# Reworking a nanobody against a DUF3006 domain-containing protein

The target is a DUF3006 domain-containing protein from Bacillota.

Target sequence: MKTLIGSVDRITENTAYIILNDDEHELQFSLDLLPEGVDEGMALTITIQRNKEEEIRLAREIEELRKGLDL

Starting nanobody, numbered straight along the chain like the target: QVKLQESGGGLVQPGESLTLSCAVSVRVDILTALGWYRQAPGKQREMVASIYRRGRTNYLDSVKGRFTVSRDNTKNTVKLQMNSLKPEDTAIYYCNARVHEGGRLHKYWGQGTQVTVSS

This is the structural model for those sequences.
């Protein structure tokens, strides 16, 4: 699990640009993917981790579709 | 509060160069980000170039390879070297600083300097 902390630098054309607190990196997010009310100057926490359950779910979905086609 | 004063704008021909300069009222090495925005008539203000406190730079795609942002911590200035200028670069250019104050990232702006590239 990796946690990123940053601040919203600007919002242009429904995209928020976030300067990370390392004062080096910038991220971009569609506002549609951010919590309601995110605005310039606010600080955000972003948590990133691998989702092994989703990997398994996707593999099962593909296999079920293949079985359905064989029927 | 941070005060910013731009200079160096003017009228040039396509392909020519200009250097913009911005005097900053505080130490530039403590600012989260420092750089340049521009606004052309009828368009939104857009980020052109930034230099972050740790020295990494970021550029608008359309100016990469032509524009260079730099700062001088001794003189408390930030500069924009603009090479190979095009009519599309015509805009008011604003110096901008970002600094953390009171739990928010705050922005400060200069008055702007006009750059006109003849068509």
């Amino acid at each position: 699990m990796k946690t990123l902390i940053g601040s919203v630098d600007r919002i242009t054309e429904n995209t928020a640009y976030i300067i990370l607190n390392d004062d080096e990196h910038e991220l971009q997010f569609s506002l549609d993917l951010l919590p309601e009310g995110v605005d310039e100057g606010m600080a955000l926490t972003i948590t990133i981790q691998r989702n092994k359950e989703e990997e398994i779910r996707l593999a099962r979905e593909i296999e079920e579709l293949r079985k359905g086609l064989d029927l | 509060q941070v005060k910013l004063q731009e200079s160096g704008g003017g009228l040039v021909q396509p392909g020519e160069s200009l250097t913009l300069s911005c005097a900053v009222s505080v130490r530039v090495d403590i600012l989260t980000a420092l750089g340049w925005y521009r606004q052309a008539p009828g368009k939104q203000r857009e980020m052109v170039a930034s230099i972050y406190r740790r020295g990494r730079t970021n550029y608008l795609d359309s100016v990469k390879g032509r524009f260079t942002v730099s700062r001088d911590n001794t003189k408390n200035t930030v500069k924009l070297q603009m090479n190979s200028l095009k009519p599309e670069d015509t805009a008011i250019y604003y110096c901008n600083a970002r600094v953390h104050e009171g739990g928010r990232l705050h922005k400060y702006w200069g008055q702007g300097t006009q750059v006109t590239v003849s068509s």

Nothing here was measured in a laboratory: the structures are computed, each effect is called from a structure prediction model's score for the interface, and whether any design really binds is unknown.

## Round 1: N58->D/H100->Y/L105->A

Made together on the starting design, these three mutations score below it, so the starting design remains the working design. N58, in CDR2, hydrogen-bonds to the target's E26. In CDR3, H100 only grazes S7, while L105 packs against S7, D9 and G41 and pairs backbone to backbone with G41. The model settles on no clear position for the three new side chains. One plausible cost is that D58 puts a negative charge near the acidic E26, but the round cannot separate the three effects.

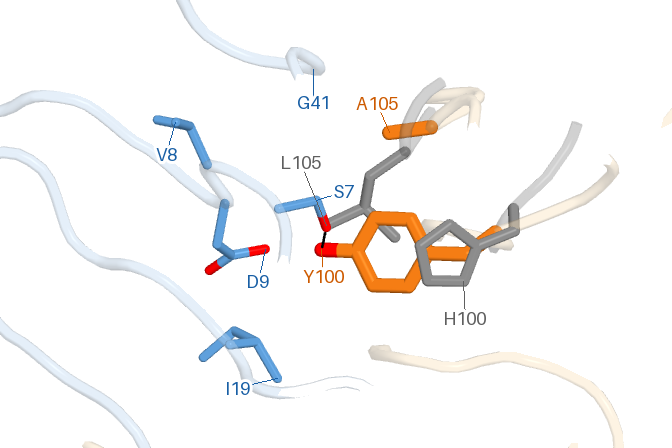
Close-up of L105->A and H100->Y beside target residues S7, V8, D9, I19 and G41, with the old side chains gray, the new ones orange and the target blue. Each close-up shows one of several predicted models, with close polar atoms joined by dashes; some don't hold up in repeat predictions, and the text doesn't count them.

## Round 2: R54->N

This single CDR2 mutation scores below the working design and is dropped. R54 shares a backbone-to-backbone hydrogen bond with D23, in an acidic loop of the target. N54 has no reliably predicted position, so its contacts cannot be read. Asparagine is shorter and uncharged, and losing a positive charge beside D23 and E24 may be what hurts.

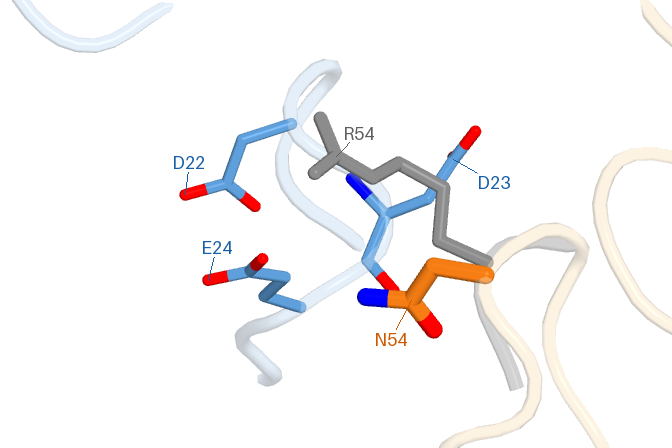
Close-up of R54->N with target residues D22, D23 and E24.

## Round 3: A33->P/Y52->D/L105->M

The trio scores below the working design, which again stays unchanged. A33, in CDR1, has only a marginal contact with I19. Y52, in CDR2, packs on E24 and E26 and hydrogen-bonds to E26; L105 holds its place against S7, D9 and G41. None of the replacements is placed with confidence. D52 would face two acidic target residues, a likely source of repulsion, though proline or methionine could equally be to blame.

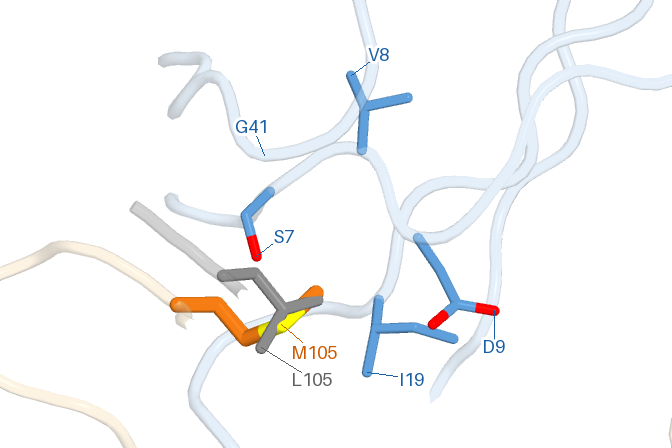
Close-up of L105->M with target residues S7, V8, D9, I19 and G41.

## Round 4: Y52->R/H106->Q

This pair scores above the working design, and both mutations are carried forward. Y52 had packed on E24 and E26 and hydrogen-bonded to E26. In its place, R52 packs on I19, D23 and E24, and its side chain hydrogen-bonds to the backbone of L20 and H25. Residue 106, in CDR3, has no steady target contact before or after.

Elsewhere, L105 gains packing on I19, while T32 loses I19, N58 loses its hydrogen bond to E26 and K107 loses packing on D9. A positive charge probably suits this acidic patch better than a tyrosine, although the two mutations were not tested apart.

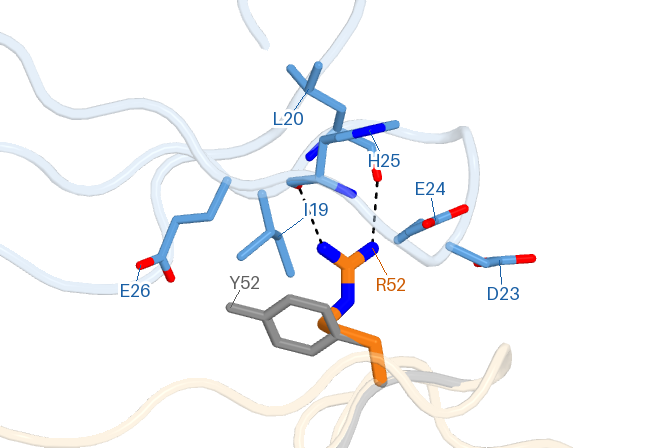
Close-up of Y52->R with target residues I19, L20, D23, E24, H25 and E26.

## Round 5: N58->F

On its own, this mutation scores level with the working design, so N58 is kept. The asparagine now has only a slight contact with E26, whereas F58 packs on it. R56 also gains a hydrogen bond to the backbone of E24. Against that, R52 loses its packing on E24, and R54 loses its backbone pairing with D23. The gains and losses may simply offset each other.

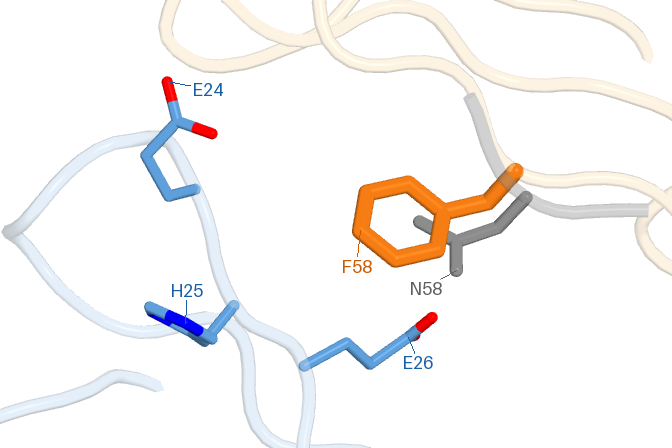
Close-up of N58->F with target residues E24, H25 and E26.

## Round 6: H100->R

The arginine scores above the working design and joins it. H100 had little more than a glancing contact with S7. R100 hydrogen-bonds to S7 and N21 and to the backbone of I19 and L20, packs on N21, and forms a salt bridge, a pairing of opposite charges, with D23.

Its neighbors shift too. T32 now packs on I19 and D23, and R52 gains a salt bridge with E26 while giving up its packing on D23 and its hydrogen bonds to the backbone of L20 and H25. The likely advantage is a long, charged side chain that can meet both the acidic D23 and nearby polar groups.

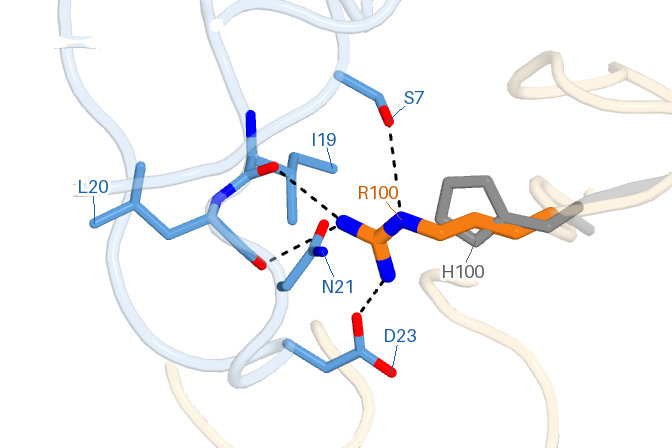
Close-up of H100->R with target residues S7, I19, L20, N21 and D23.

## Round 7: R56->Q

With this one CDR2 mutation, the design scores far below the working design, and R56 stays. That arginine packs on E24 and forms a salt bridge with it. Q56 is not confidently placed. Glutamine is polar but neutral, so it cannot replace the salt bridge, which probably accounts for at least part of the drop.

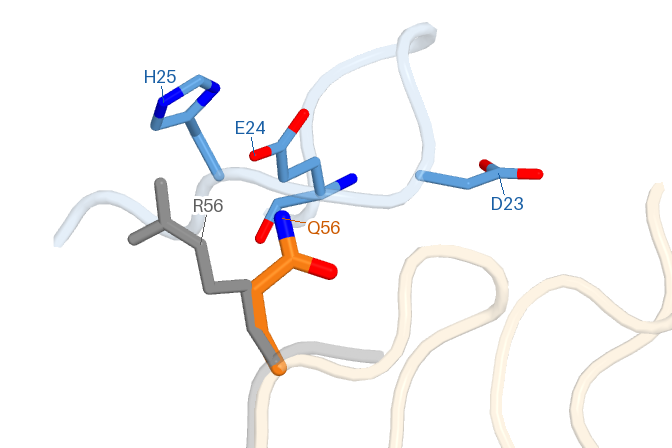
Close-up of R56->Q, with the variant laid onto the earlier design's pose, and target residues D23, E24 and H25.

## Round 8: L105->Q

Changing only this CDR3 residue scores far below the working design; L105 is retained. The leucine packs on S7, D9 and G41, and its backbone pairs with that of G41. The model gives no dependable position for Q105. Glutamine is about as long as leucine but polar, which suggests that the site needs a greasy side chain and not just one that fills space.

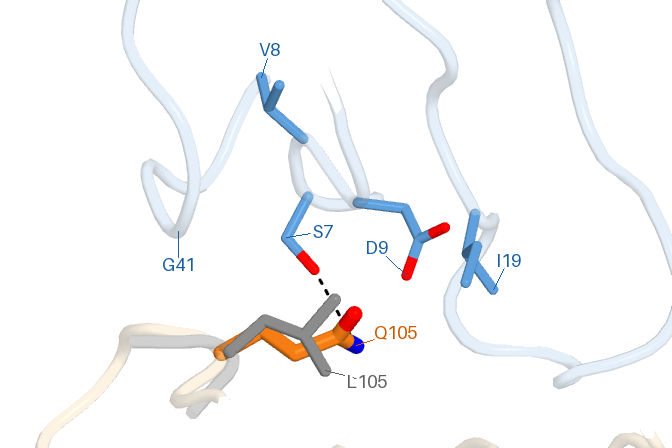
Close-up of L105->Q with target residues S7, V8, D9, I19 and G41.

## Round 9: L34->V/R54->K/N58->F

Together these mutations score above the working design, and all three are carried forward. L34, in CDR1, has no steady contact with the target, and neither does V34. K54 keeps everything R54 had: the backbone pairing with D23 and the packing on D23 and E24. F58 gives up asparagine's hydrogen bond to E26 and only brushes R10, while R52 gains packing on E26.

These contacts do not clearly explain the gain, and no single mutation can be credited with it. What can be said is that lysine preserves the positive charge at position 54.

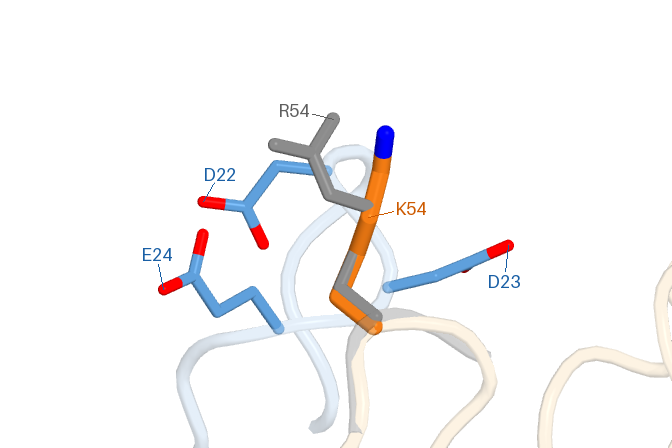
Close-up of R54->K with target residues D22, D23 and E24.

## Round 10: F58->L

This lone swap scores far below the working design, so F58 remains. The phenylalanine makes only slight contact with R10, and L58 has no trustworthy predicted position. Leucine is also greasy but lacks the aromatic ring, so the ring may matter here. The visible contacts are too few to show how.

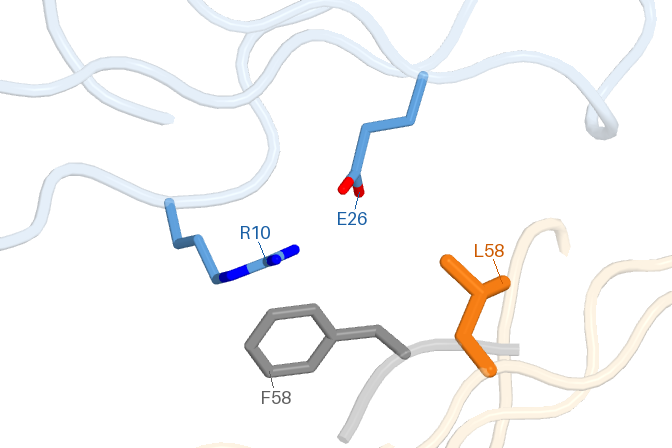
Close-up of F58->L with target residues R10 and E26.

## Round 11: L105->V/K107->L

Both mutations lie in CDR3, and together they score far below the working design; neither is kept. L105 has its usual packing on S7, D9 and G41 and its backbone pairing with G41. K107 hydrogen-bonds to the backbone of D9 and forms a salt bridge with E40. Neither replacement is placed with confidence. L107 cannot form that salt bridge, but V105 is also smaller than leucine, so the blame cannot be divided.

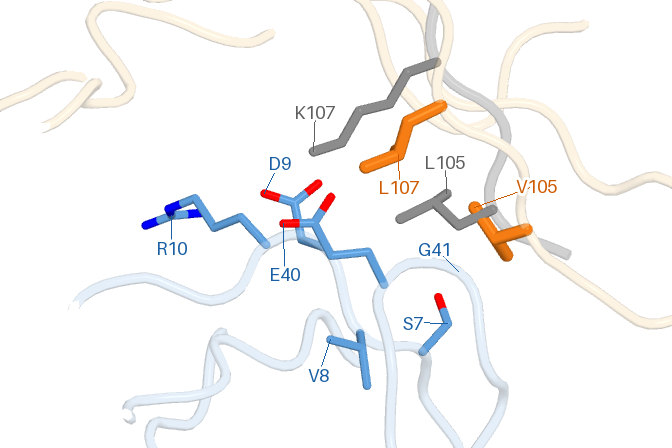
Close-up of L105->V and K107->L with target residues S7, V8, D9, R10, E40 and G41.

## Round 12: R52->Y/L105->H

The double mutant scores below the working design, which keeps R52 and L105. Y52 packs on I19, D23, E24 and E26 and hydrogen-bonds to E26, but the arginine's salt bridge with E26 and its hydrogen bond to the backbone of E24 are gone. H105 keeps leucine's contacts, adds packing on I19 and hydrogen-bonds to S7 and D9. F58 gains packing on E26, and K107 on D9.

A longer list of contacts, then, does not guarantee a better score. The lost positive charge at position 52 is a reasonable suspect, with the change at 105 left unresolved.

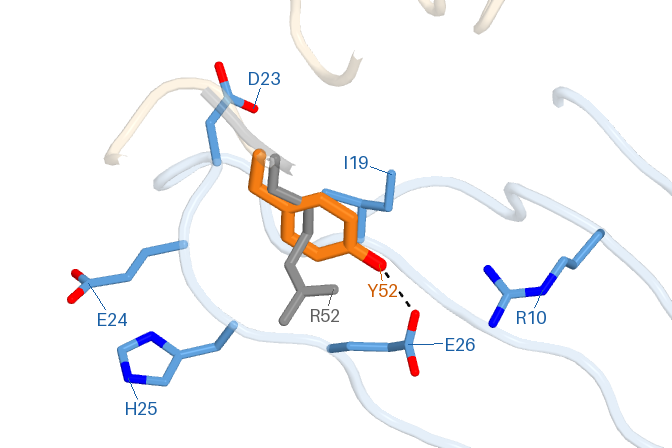
Close-up of R52->Y with target residues R10, I19, D23, E24, H25 and E26.

## Round 13: R53->H/K54->H/L105->V

This combination scores far below the working design and is set aside. In CDR2, R53 packs on D23 and forms a salt bridge with it, while K54 packs on D23 and E24 and pairs with D23 through its backbone. L105 sits against S7, D9 and G41. All three new side chains lack a confident position. Histidine is shorter than arginine or lysine and often neutral, so weaker charge pairing with the acidic loop is likely, but V105 clouds the reading.

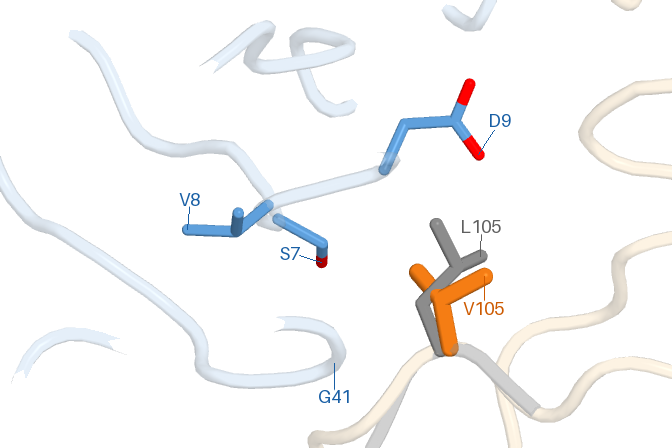
Close-up of L105->V, with the variant laid onto the earlier design's pose, and target residues S7, V8, D9 and G41.

## Round 14: L105->I

Isoleucine at this position scores far below the working design, and the leucine stays. I105 keeps the backbone pairing with G41 and the packing on S7 but loses the packing on D9 and G41. The two side chains have the same atoms and similar greasiness, differing only in branching, so the site appears sensitive to shape as well as polarity.

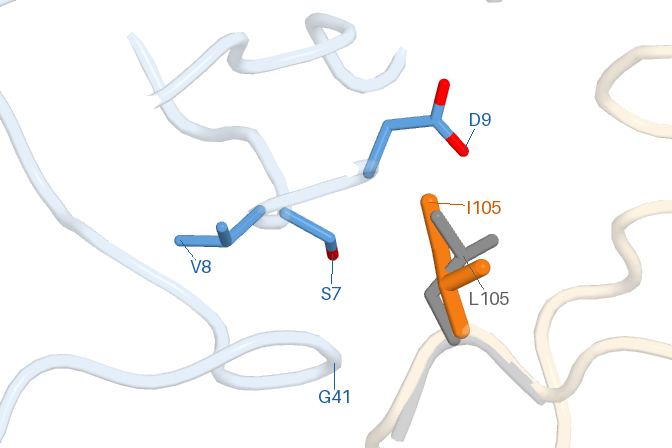
Close-up of L105->I with target residues S7, V8, D9 and G41.

## Round 15: R56->D/R100->L/L105->V

The triple mutant scores far below the working design, and none of it is adopted. It removes two salt bridges, R56 with E24 and R100 with D23, along with R100's hydrogen bonds to S7, N21 and the backbone of I19 and L20. L105's packing is disturbed as well. The new side chains have no clear predicted positions. D56 would set a negative charge against E24, a probable penalty, but the shares of the three cannot be told apart.

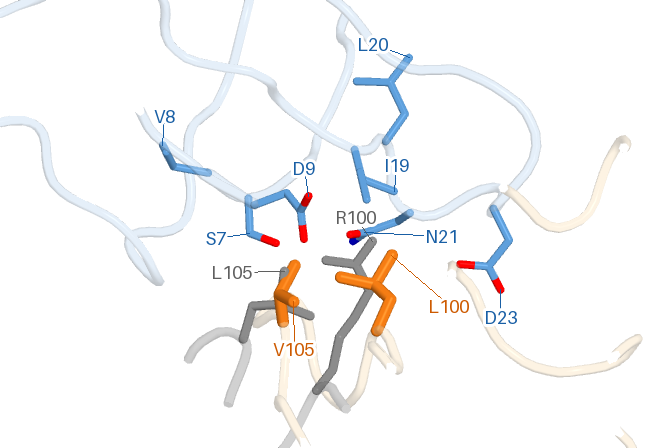
Close-up of R100->L and L105->V with target residues S7, V8, D9, I19, L20, N21 and D23.

## Round 16: T32->R/R52->A/F58->D

These three score far below the working design and are rejected. T32 packs on I19 and D23. R52 packs on I19, E24 and E26, hydrogen-bonds to the backbone of E24 and forms a salt bridge with E26. F58 lightly touches R10. No replacement is confidently placed. Alanine removes both the reach and the charge of R52, a likely loss, though the other two changes may contribute.

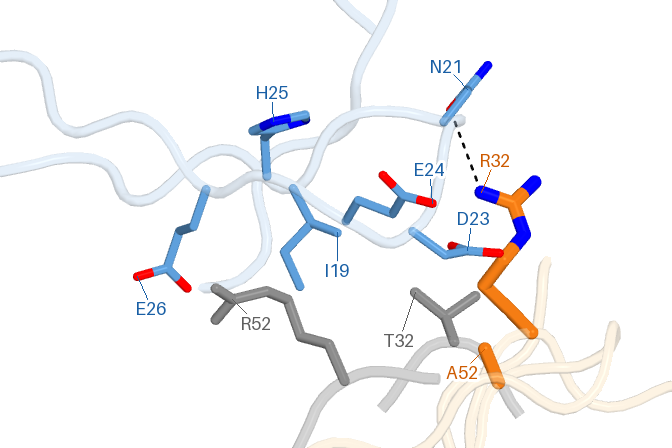
Close-up of T32->R and R52->A with target residues I19, N21, D23, E24, H25 and E26.

## The best design

The best design is the one reached with L34->V/R54->K/N58->F, which also carries Y52->R/H106->Q and H100->R. It scores far above the starting design, with moderate confidence in its predicted interface.

Best design: QVKLQESGGGLVQPGESLTLSCAVSVRVDILTAVGWYRQAPGKQREMVASIRRKGRTFYLDSVKGRFTVSRDNTKNTVKLQMNSLKPEDTAIYYCNARVREGGRLQKYWGQGTQVTVSS

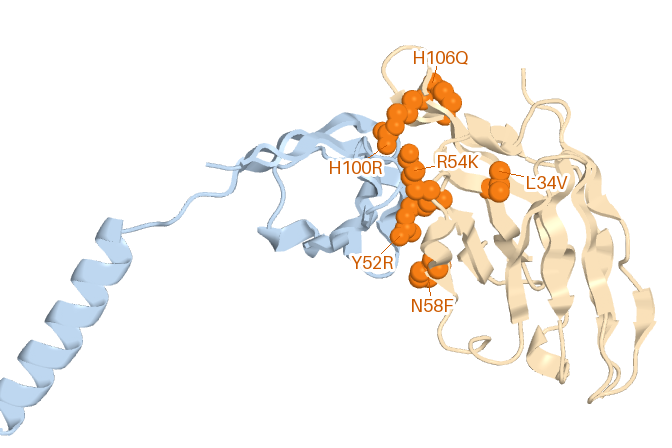
The whole complex, with the target pale blue, the binder pale orange and the side chains that differ from the start shown as orange spheres.

## What this target wants from a binder

The predictions favor positive side chains facing the target's acidic stretch, D23 to E26. Arginine at 100 and at 56 has the clearest support, since each was tested by a single mutation. Arginine at 52 fits every round that touched it, but always alongside other changes. At 54, asparagine alone scores lower, while lysine is accepted within a winning group. R53 is worth keeping for its salt bridge with D23, on thinner evidence.

At 105, they favor leucine, packed against S7, D9 and G41. Glutamine and isoleucine each fail alone, and alanine, methionine, valine and histidine appear only in groups that score lower. Keeping the backbone pairing with G41 is not enough.

At 58, phenylalanine is favored over leucine in the later design, for reasons the contacts leave open. K107 pairs with E40 and is sensible to keep, though it was changed only together with L105. R98, which pairs with D9, and R104, which reaches the backbone of E40, were never tested.

The main things to avoid are neutral or acidic replacements for the arginines facing the acidic stretch, and any casual substitution of L105. Acidic residues at 52, 56 and 58 appear only in groups that score lower, so the case against them is consistent but not isolated.